The target was a DUF3617 family protein from Sphingomonas, possibly just one domain of it. Its site combines a largely hydrophobic patch of strands and helix with neighbouring loops rich in proline and lysine. The binder was a 112-residue nanobody, numbered here sequentially rather than by an antibody scheme.

Target sequence: MVSLYVIALVSQADVIGPRHVEPGAWDVVSKVVDITVPGVPGFLVRMARGKSKAEHKRVSQGQGVDALLAPDPEARCRIESQSVADGRYAQTLACPQKKSTPLHIVRSGSYDASGFAGQAIVTGTTPKGALRITLDQRASRIGA

Starting nanobody: EVQLVESGGGLVQAGGSLRLSCVASGIKNWFEVFAWYRQPPGNERDWVATIIAGVTGYADSVKGRFTVSRDNAKNTLYLQMNSLEPEDTATYYCWDLINEIWGQGTLVTVSS

Predicted structure:
């Protein structure tokens, strides 16, 4: 007769998938690395470096890290490409703007069952010039 | 088309408070790069405050009295103005720095 210890170990191994993250409440924290936006005073750029903003997300049972990478639906971004495999992710988004060309967001980094960490680079063109925003992003679970 | 609509202006006594709103319709500025400006009667527009990715900065003349905040659910930017002075009398504008769009403005009059 197989011991209960052996049965329990086999059961746990069968549940964990390659994109698995724990269900529950999550924060995606974006930290400003750099900002170039036409019309933003240089002193505000210096003050903004290193500051963070959290986006709250919920992961349902059966969802994976893709749920944490999904763009805000209200931004109406289109996923142009997405690759999530072997503990790495890459994503390209196009986010429409009414009076300018779409903003492009290139994200890449690493993930595991405890979340993801990586970088997002936003580029675009405004009537006053090019913009570029570089963010370090980290997802971590904050509760059930 | 993206539109910015300010509201909440009016007549208030010195020492009073007002909260201005700036509602964006259309595609959300998800980087939160907005500014408040004001134009006193007979003067040029002056910078009041800017928010960048959740970081706020203020002109010295309003620091400690004005606070910028955002309501994610309503896609609305706020300017809370406390301890108002007659020198704060102006038309207040919000500005979307990404799309380079101004609102039509809301008048604030502070009486002595």

Every structure and binding effect described here was computed, not measured. Each round applied edits to the running best, initially the starting nanobody, and was judged against it.

In round 1, once W30F+F31S was made, the binder was predicted to grip the target more loosely. These CDR1 aromatics had lain on the target's strands, W30 against target I105 and F31 against target L103, V122 and I133. The variant could not be placed reliably. Losing hydrophobic bulk is a plausible cause, though neither edit was isolated. Both were dropped.

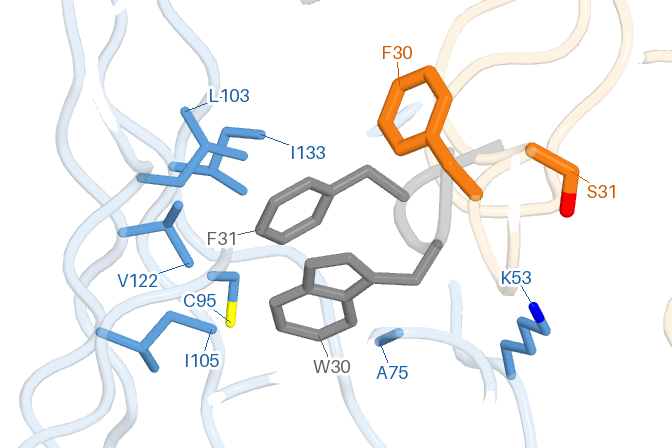
W30F+F31S, laid onto the earlier pose near target L103, I105, V122 and I133, with old side chains gray, new ones orange and target residues blue. Only one of the repeated predictions is pictured each time, with dashes for its possible hydrogen bonds; the text follows the consensus of the predictions, so the two can differ.

Round 2 brought I52L+A53L+E100D, and the predicted interaction was greatly reinforced. In CDR2, L52 kept its predecessor's contact with target I35, while L53 only grazed target V32 and I35. In CDR3, D100 stayed against target P127 but lost glutamate's backbone hydrogen bond to target K128. Elsewhere, binder F31 traded target V122 for V37, and binder W47 and W95 reached target P41 and K128. The binder may have seated better overall, but no single edit can be credited. This became the running best.

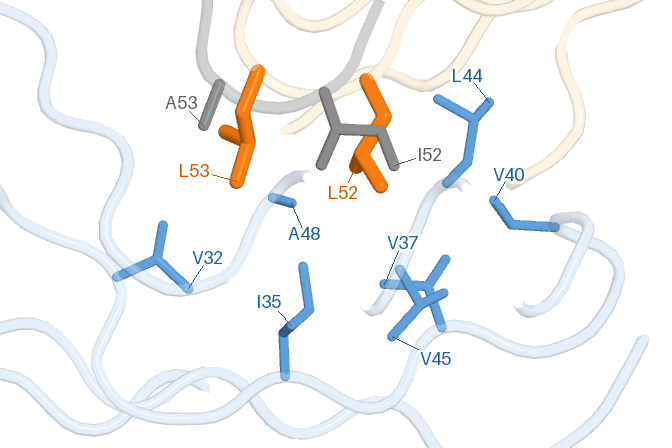
I52L+A53L beside target V32, I35, L44 and A48.

As a variant of the running best, round 3's L97Y was modelled as an about equally effective binder. In CDR3, leucine had merely brushed target P38 and V40. Tyrosine spread across target V37 through V40, T126 and K128, and hydrogen-bonded to the backbone of target P38. Extra contact need not improve a prediction, and the edit was not kept.

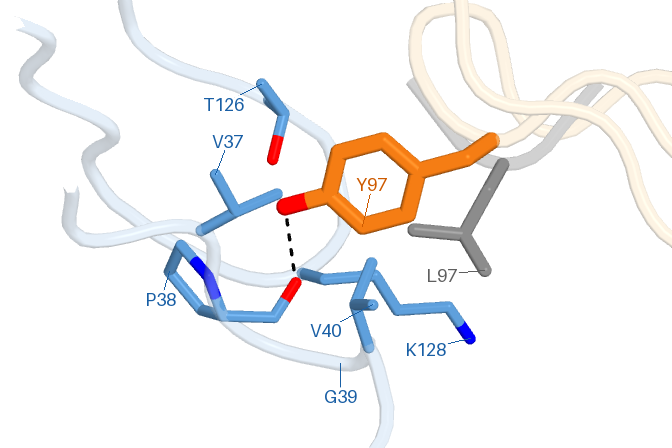
L97Y with target V37 through V40, T126 and K128.

With N29M+T56Y in round 4, the expected grip loosened. CDR1's M29 skimmed target Q97 and I105 instead of P96 and Q97, and CDR2's Y56 skimmed target M47 as well as L44. Neither larger side chain found a snug place, and binder I101 lost target K98, although binder F31 and L52 gained partners. These mixed changes offered no clear cause, and the pair was discarded.

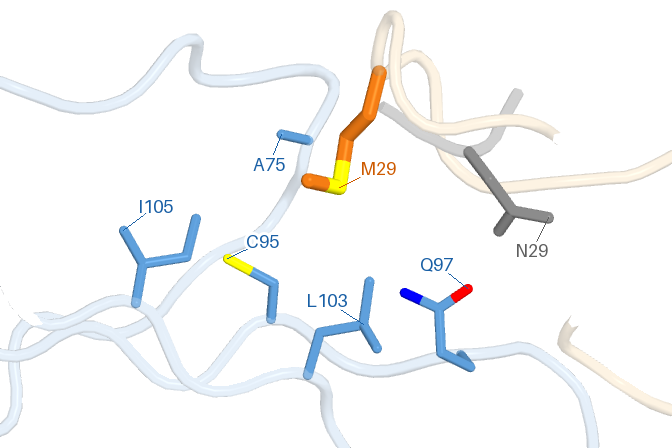
N29M near target Q97, L103 and I105, with the old binder laid onto the new pose.

After N29D+G57Y in round 5, the computed interaction was essentially undisturbed. Unlike the loosely placed asparagine, D29 formed a salt bridge with target K98 and a hydrogen bond to its backbone. CDR2's Y57 rested on target L44 and M47, a helix that glycine had hardly reached. Both suited their surroundings, but binder W47, V55 and W95 lost contacts, perhaps cancelling the gains. The running best stood.

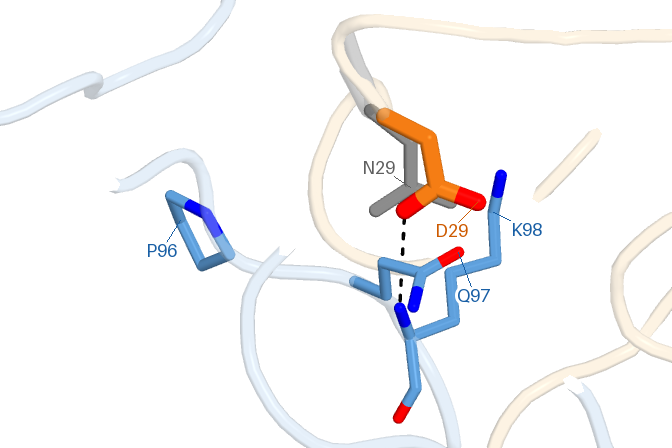
N29D beside target P96, Q97 and K98.

Round 6's N99Q was predicted to bind about as well as the running best. The longer CDR3 amide preserved the hydrogen bond to the backbone of target K98 while giving up close packing with that residue. Keeping the bond may have been enough, but N99 was retained.

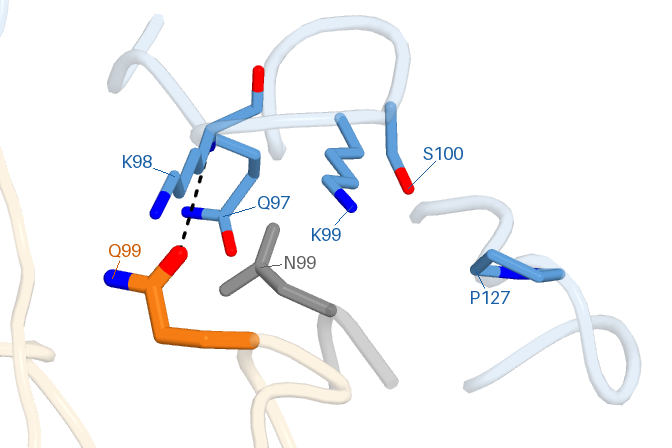
N99Q along target Q97 through S100 and P127.

Once F31Y+D100S+I101T was made in round 7, the modelled hold weakened. The ring at binder position 31 moved from target V37, L131 and I133 to I105 and V122, and S100 stayed against target P127. In CDR3, T101 had no lasting partner, whereas isoleucine had lain along target K98 and K99. Either the displaced ring or that lost contact could have mattered. None of the edits was kept.

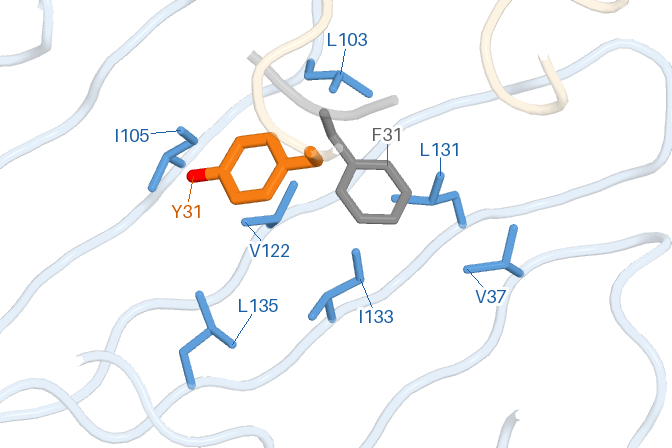
F31Y among target V37, I105, V122, L131 and I133.

Due to F31W+I98V+D100N in round 8, the predicted interaction was undermined. W31 left phenylalanine's hydrophobic partners for target K53, suggesting that the larger ring fitted the patch poorly. CDR3's V98 met target L103 in place of isoleucine's faint contacts around target T126 and L131, and N100 remained by target P127. The three effects could not be separated, and all were dropped.

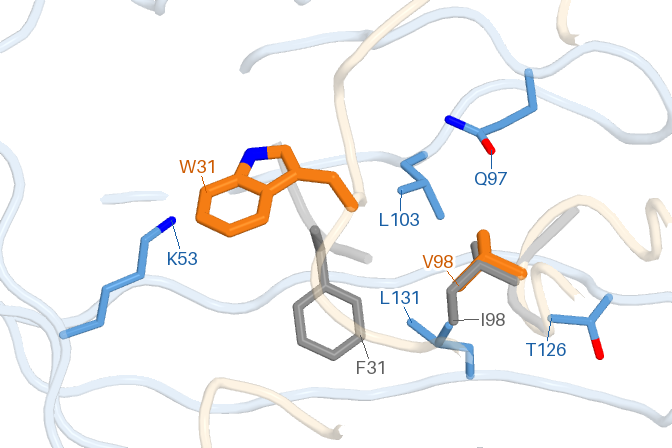
F31W+I98V near target K53, L103, T126 and L131, with the old binder laid onto the new pose.

Round 9's L52S+L97Y was predicted to be a far weaker binder. L52 had leaned on target I35 and L97 had brushed target P38 and V40, but the variant had no dependable pose. Since L97Y alone had been neutral on this same design, suspicion fell on L52S, which put a small polar group at a hydrophobic contact. The pair was rejected.

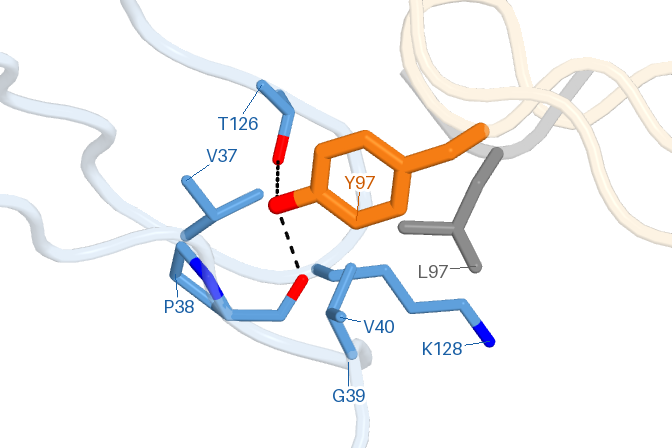
L97Y near target V37 through V40, T126 and K128.

With F31H alone in round 10, the binder was expected to grip more loosely. Histidine made no persistent contact where phenylalanine had engaged target V37, L131 and I133. Binder E32 gained a salt bridge to target K53, apparently too little to compensate. A more polar ring seemed ill suited to this greasy surface, so F31 stayed.

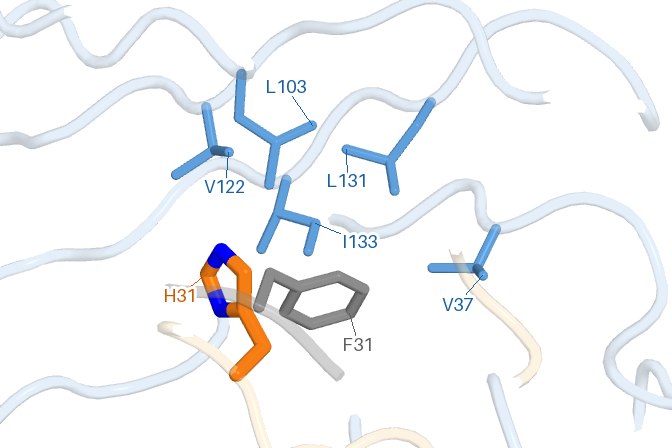
F31H facing target V37, L103, V122, L131 and I133.

In round 11, V55A reinforced the computed interaction. CDR2's valine had met target L44, M47, A48 and K51, and alanine kept just A48 and K51. Meanwhile, binder W30 reached target P71 and L93, and binder F31 exchanged target V37 and I133 for I105. Trimming the side chain beside the helix may have let the binder settle differently. This became the running best.

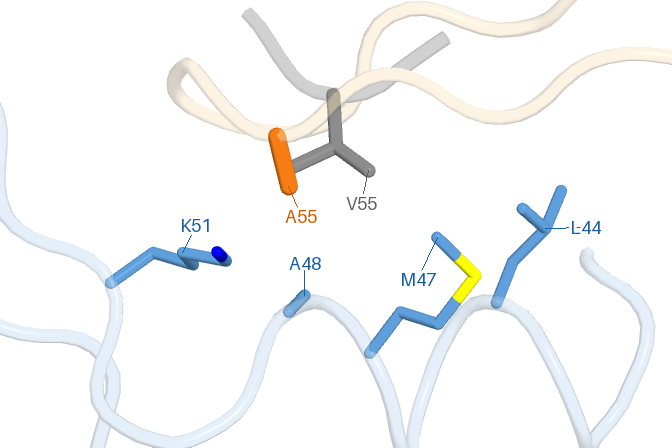
V55A against target L44, M47, A48 and K51.

As a variant of that design, round 12's G57S+N99Q was modelled as a much weaker binder. N99 had been hydrogen-bonding to the backbone of target K98, K99 and S100, but glutamine only grazed that loop. S57, like glycine, hardly met the helix, and binder W30 lost target P71 and L93. N99Q had been harmless earlier, so extra length may have become costly in the new fit, or G57S may have contributed. Neither was kept.

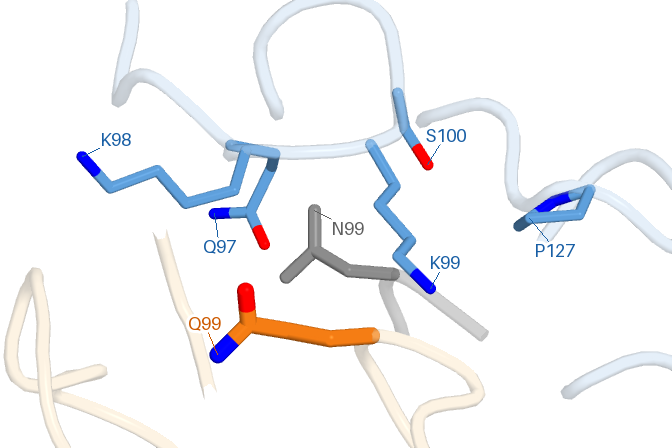
N99Q beside target Q97 through S100 and P127.

Once K28N+L53Y+I98S was made in round 13, the predicted grip slackened. CDR1's N28 lay against target A75, lacking lysine's salt bridge to target D72 and its backbone bond to target E74. Y53 kept target V32 and I35 but swapped I133 for L135. S98 lost isoleucine's contact with target L131 and its backbone bond to target S100. The whole pose shifted, obscuring individual effects, and the variant was set aside.

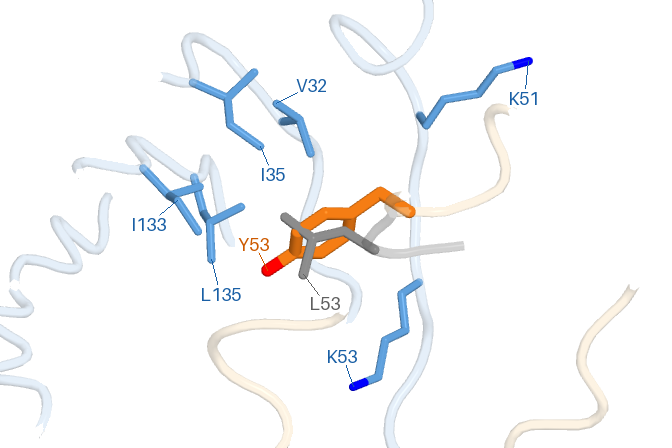
L53Y among target V32, I35, I133 and L135.

Due to I101Y in round 14, the modelled interaction was undermined. Tyrosine kept target K99 but lost K98, and binder W30, F31 and L53 each shed a hydrophobic contact. Isoleucine may fit the lysines' carbon stems better than a broad ring does, so it remained.

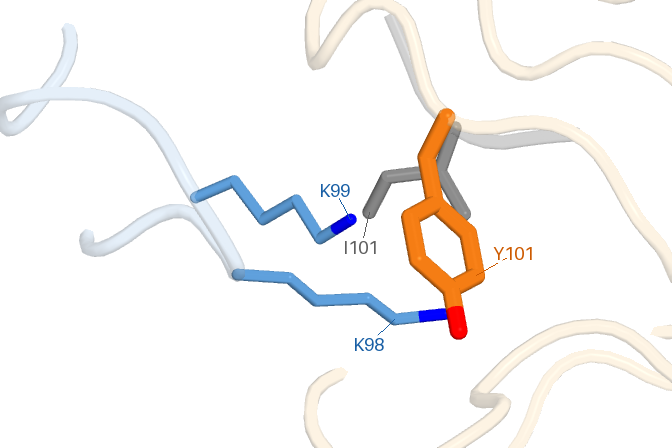
I101Y next to target K98 and K99.

Round 15's L97Q+I98N was predicted to be a stronger binder. Q97 exchanged leucine's contact with target V40 for a hydrogen bond to the backbone of target P38 and contact with K128. N98 kept the backbone bond to target S100 and lay against target T126 instead of L131. Binder I27 also gained a backbone bond to target K98, while binder W30 moved toward target S52 and K53. Amides plausibly suit these loops, but the credit belongs to the pair, which was carried forward.

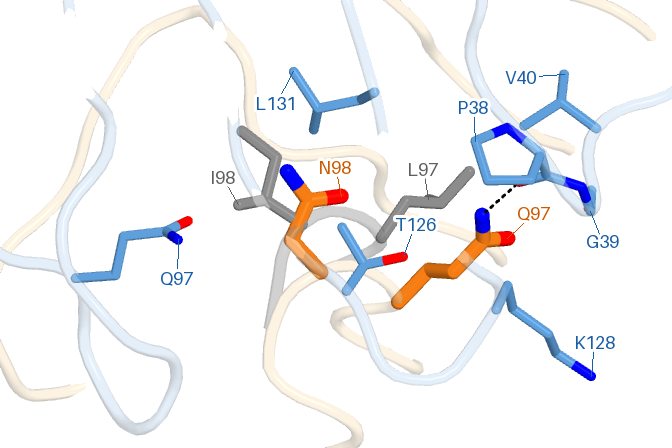
L97Q+I98N among target P38, V40, T126, K128 and L131.

With L52I in round 16, the expected grip was about as tight as before. Both isomers contacted target I35 and L44, with isoleucine reaching target V37 and V40 instead of V45 and A48. Hydrophobic bulk seemed to matter more than branching, and L52 stayed.

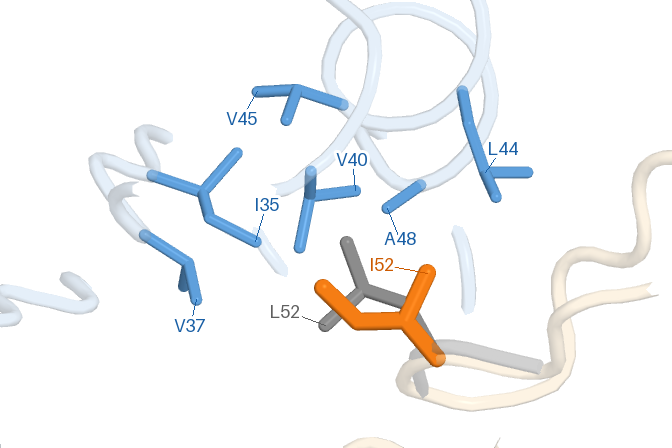
L52I among target I35, V37, V40, L44, V45 and A48.

The overall best was therefore the round 15 design, carrying I52L+A53L+V55A+L97Q+I98N+E100D. It was predicted to bind far better than the start, with a confidently modelled interface.

Final nanobody: EVQLVESGGGLVQAGGSLRLSCVASGIKNWFEVFAWYRQPPGNERDWVATILLGATGYADSVKGRFTVSRDNAKNTLYLQMNSLEPEDTATYYCWDQNNDIWGQGTLVTVSS

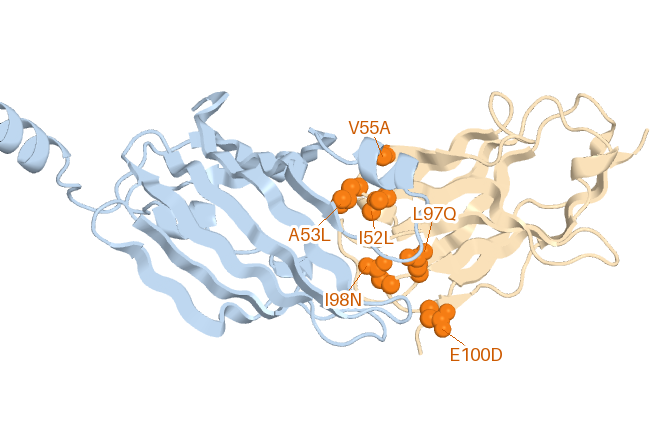
The whole final complex, with the target pale blue, the binder pale orange and side chains differing from the start shown as orange spheres.

For this target, the predictions favor a hydrophobic centre bordered by polar contacts. At the centre, binder F31 covers target L103, V122, I133 and L135, with binder W30 alongside. Every variant replacing F31 fared worse, though only histidine was tested alone. Binder position 52 favors leucine or isoleucine against target I35 and L44, binder L53 rests by target V32 and I133, and binder position 55 prefers alanine to valine beside the helix.

At the loops, the predictions favor binder Q97 and N98 together, N99 bonding to the backbone of target K98 through S100, and I101 along target K98 and K99. In the final model, binder E32 and D96 also pair with target K98, and binder K28 with target E74. The predictions argue against replacing the binder's F31, putting serine at 52 or tyrosine at 101, combining G57S with N99Q, or adding bulk merely to make more contact.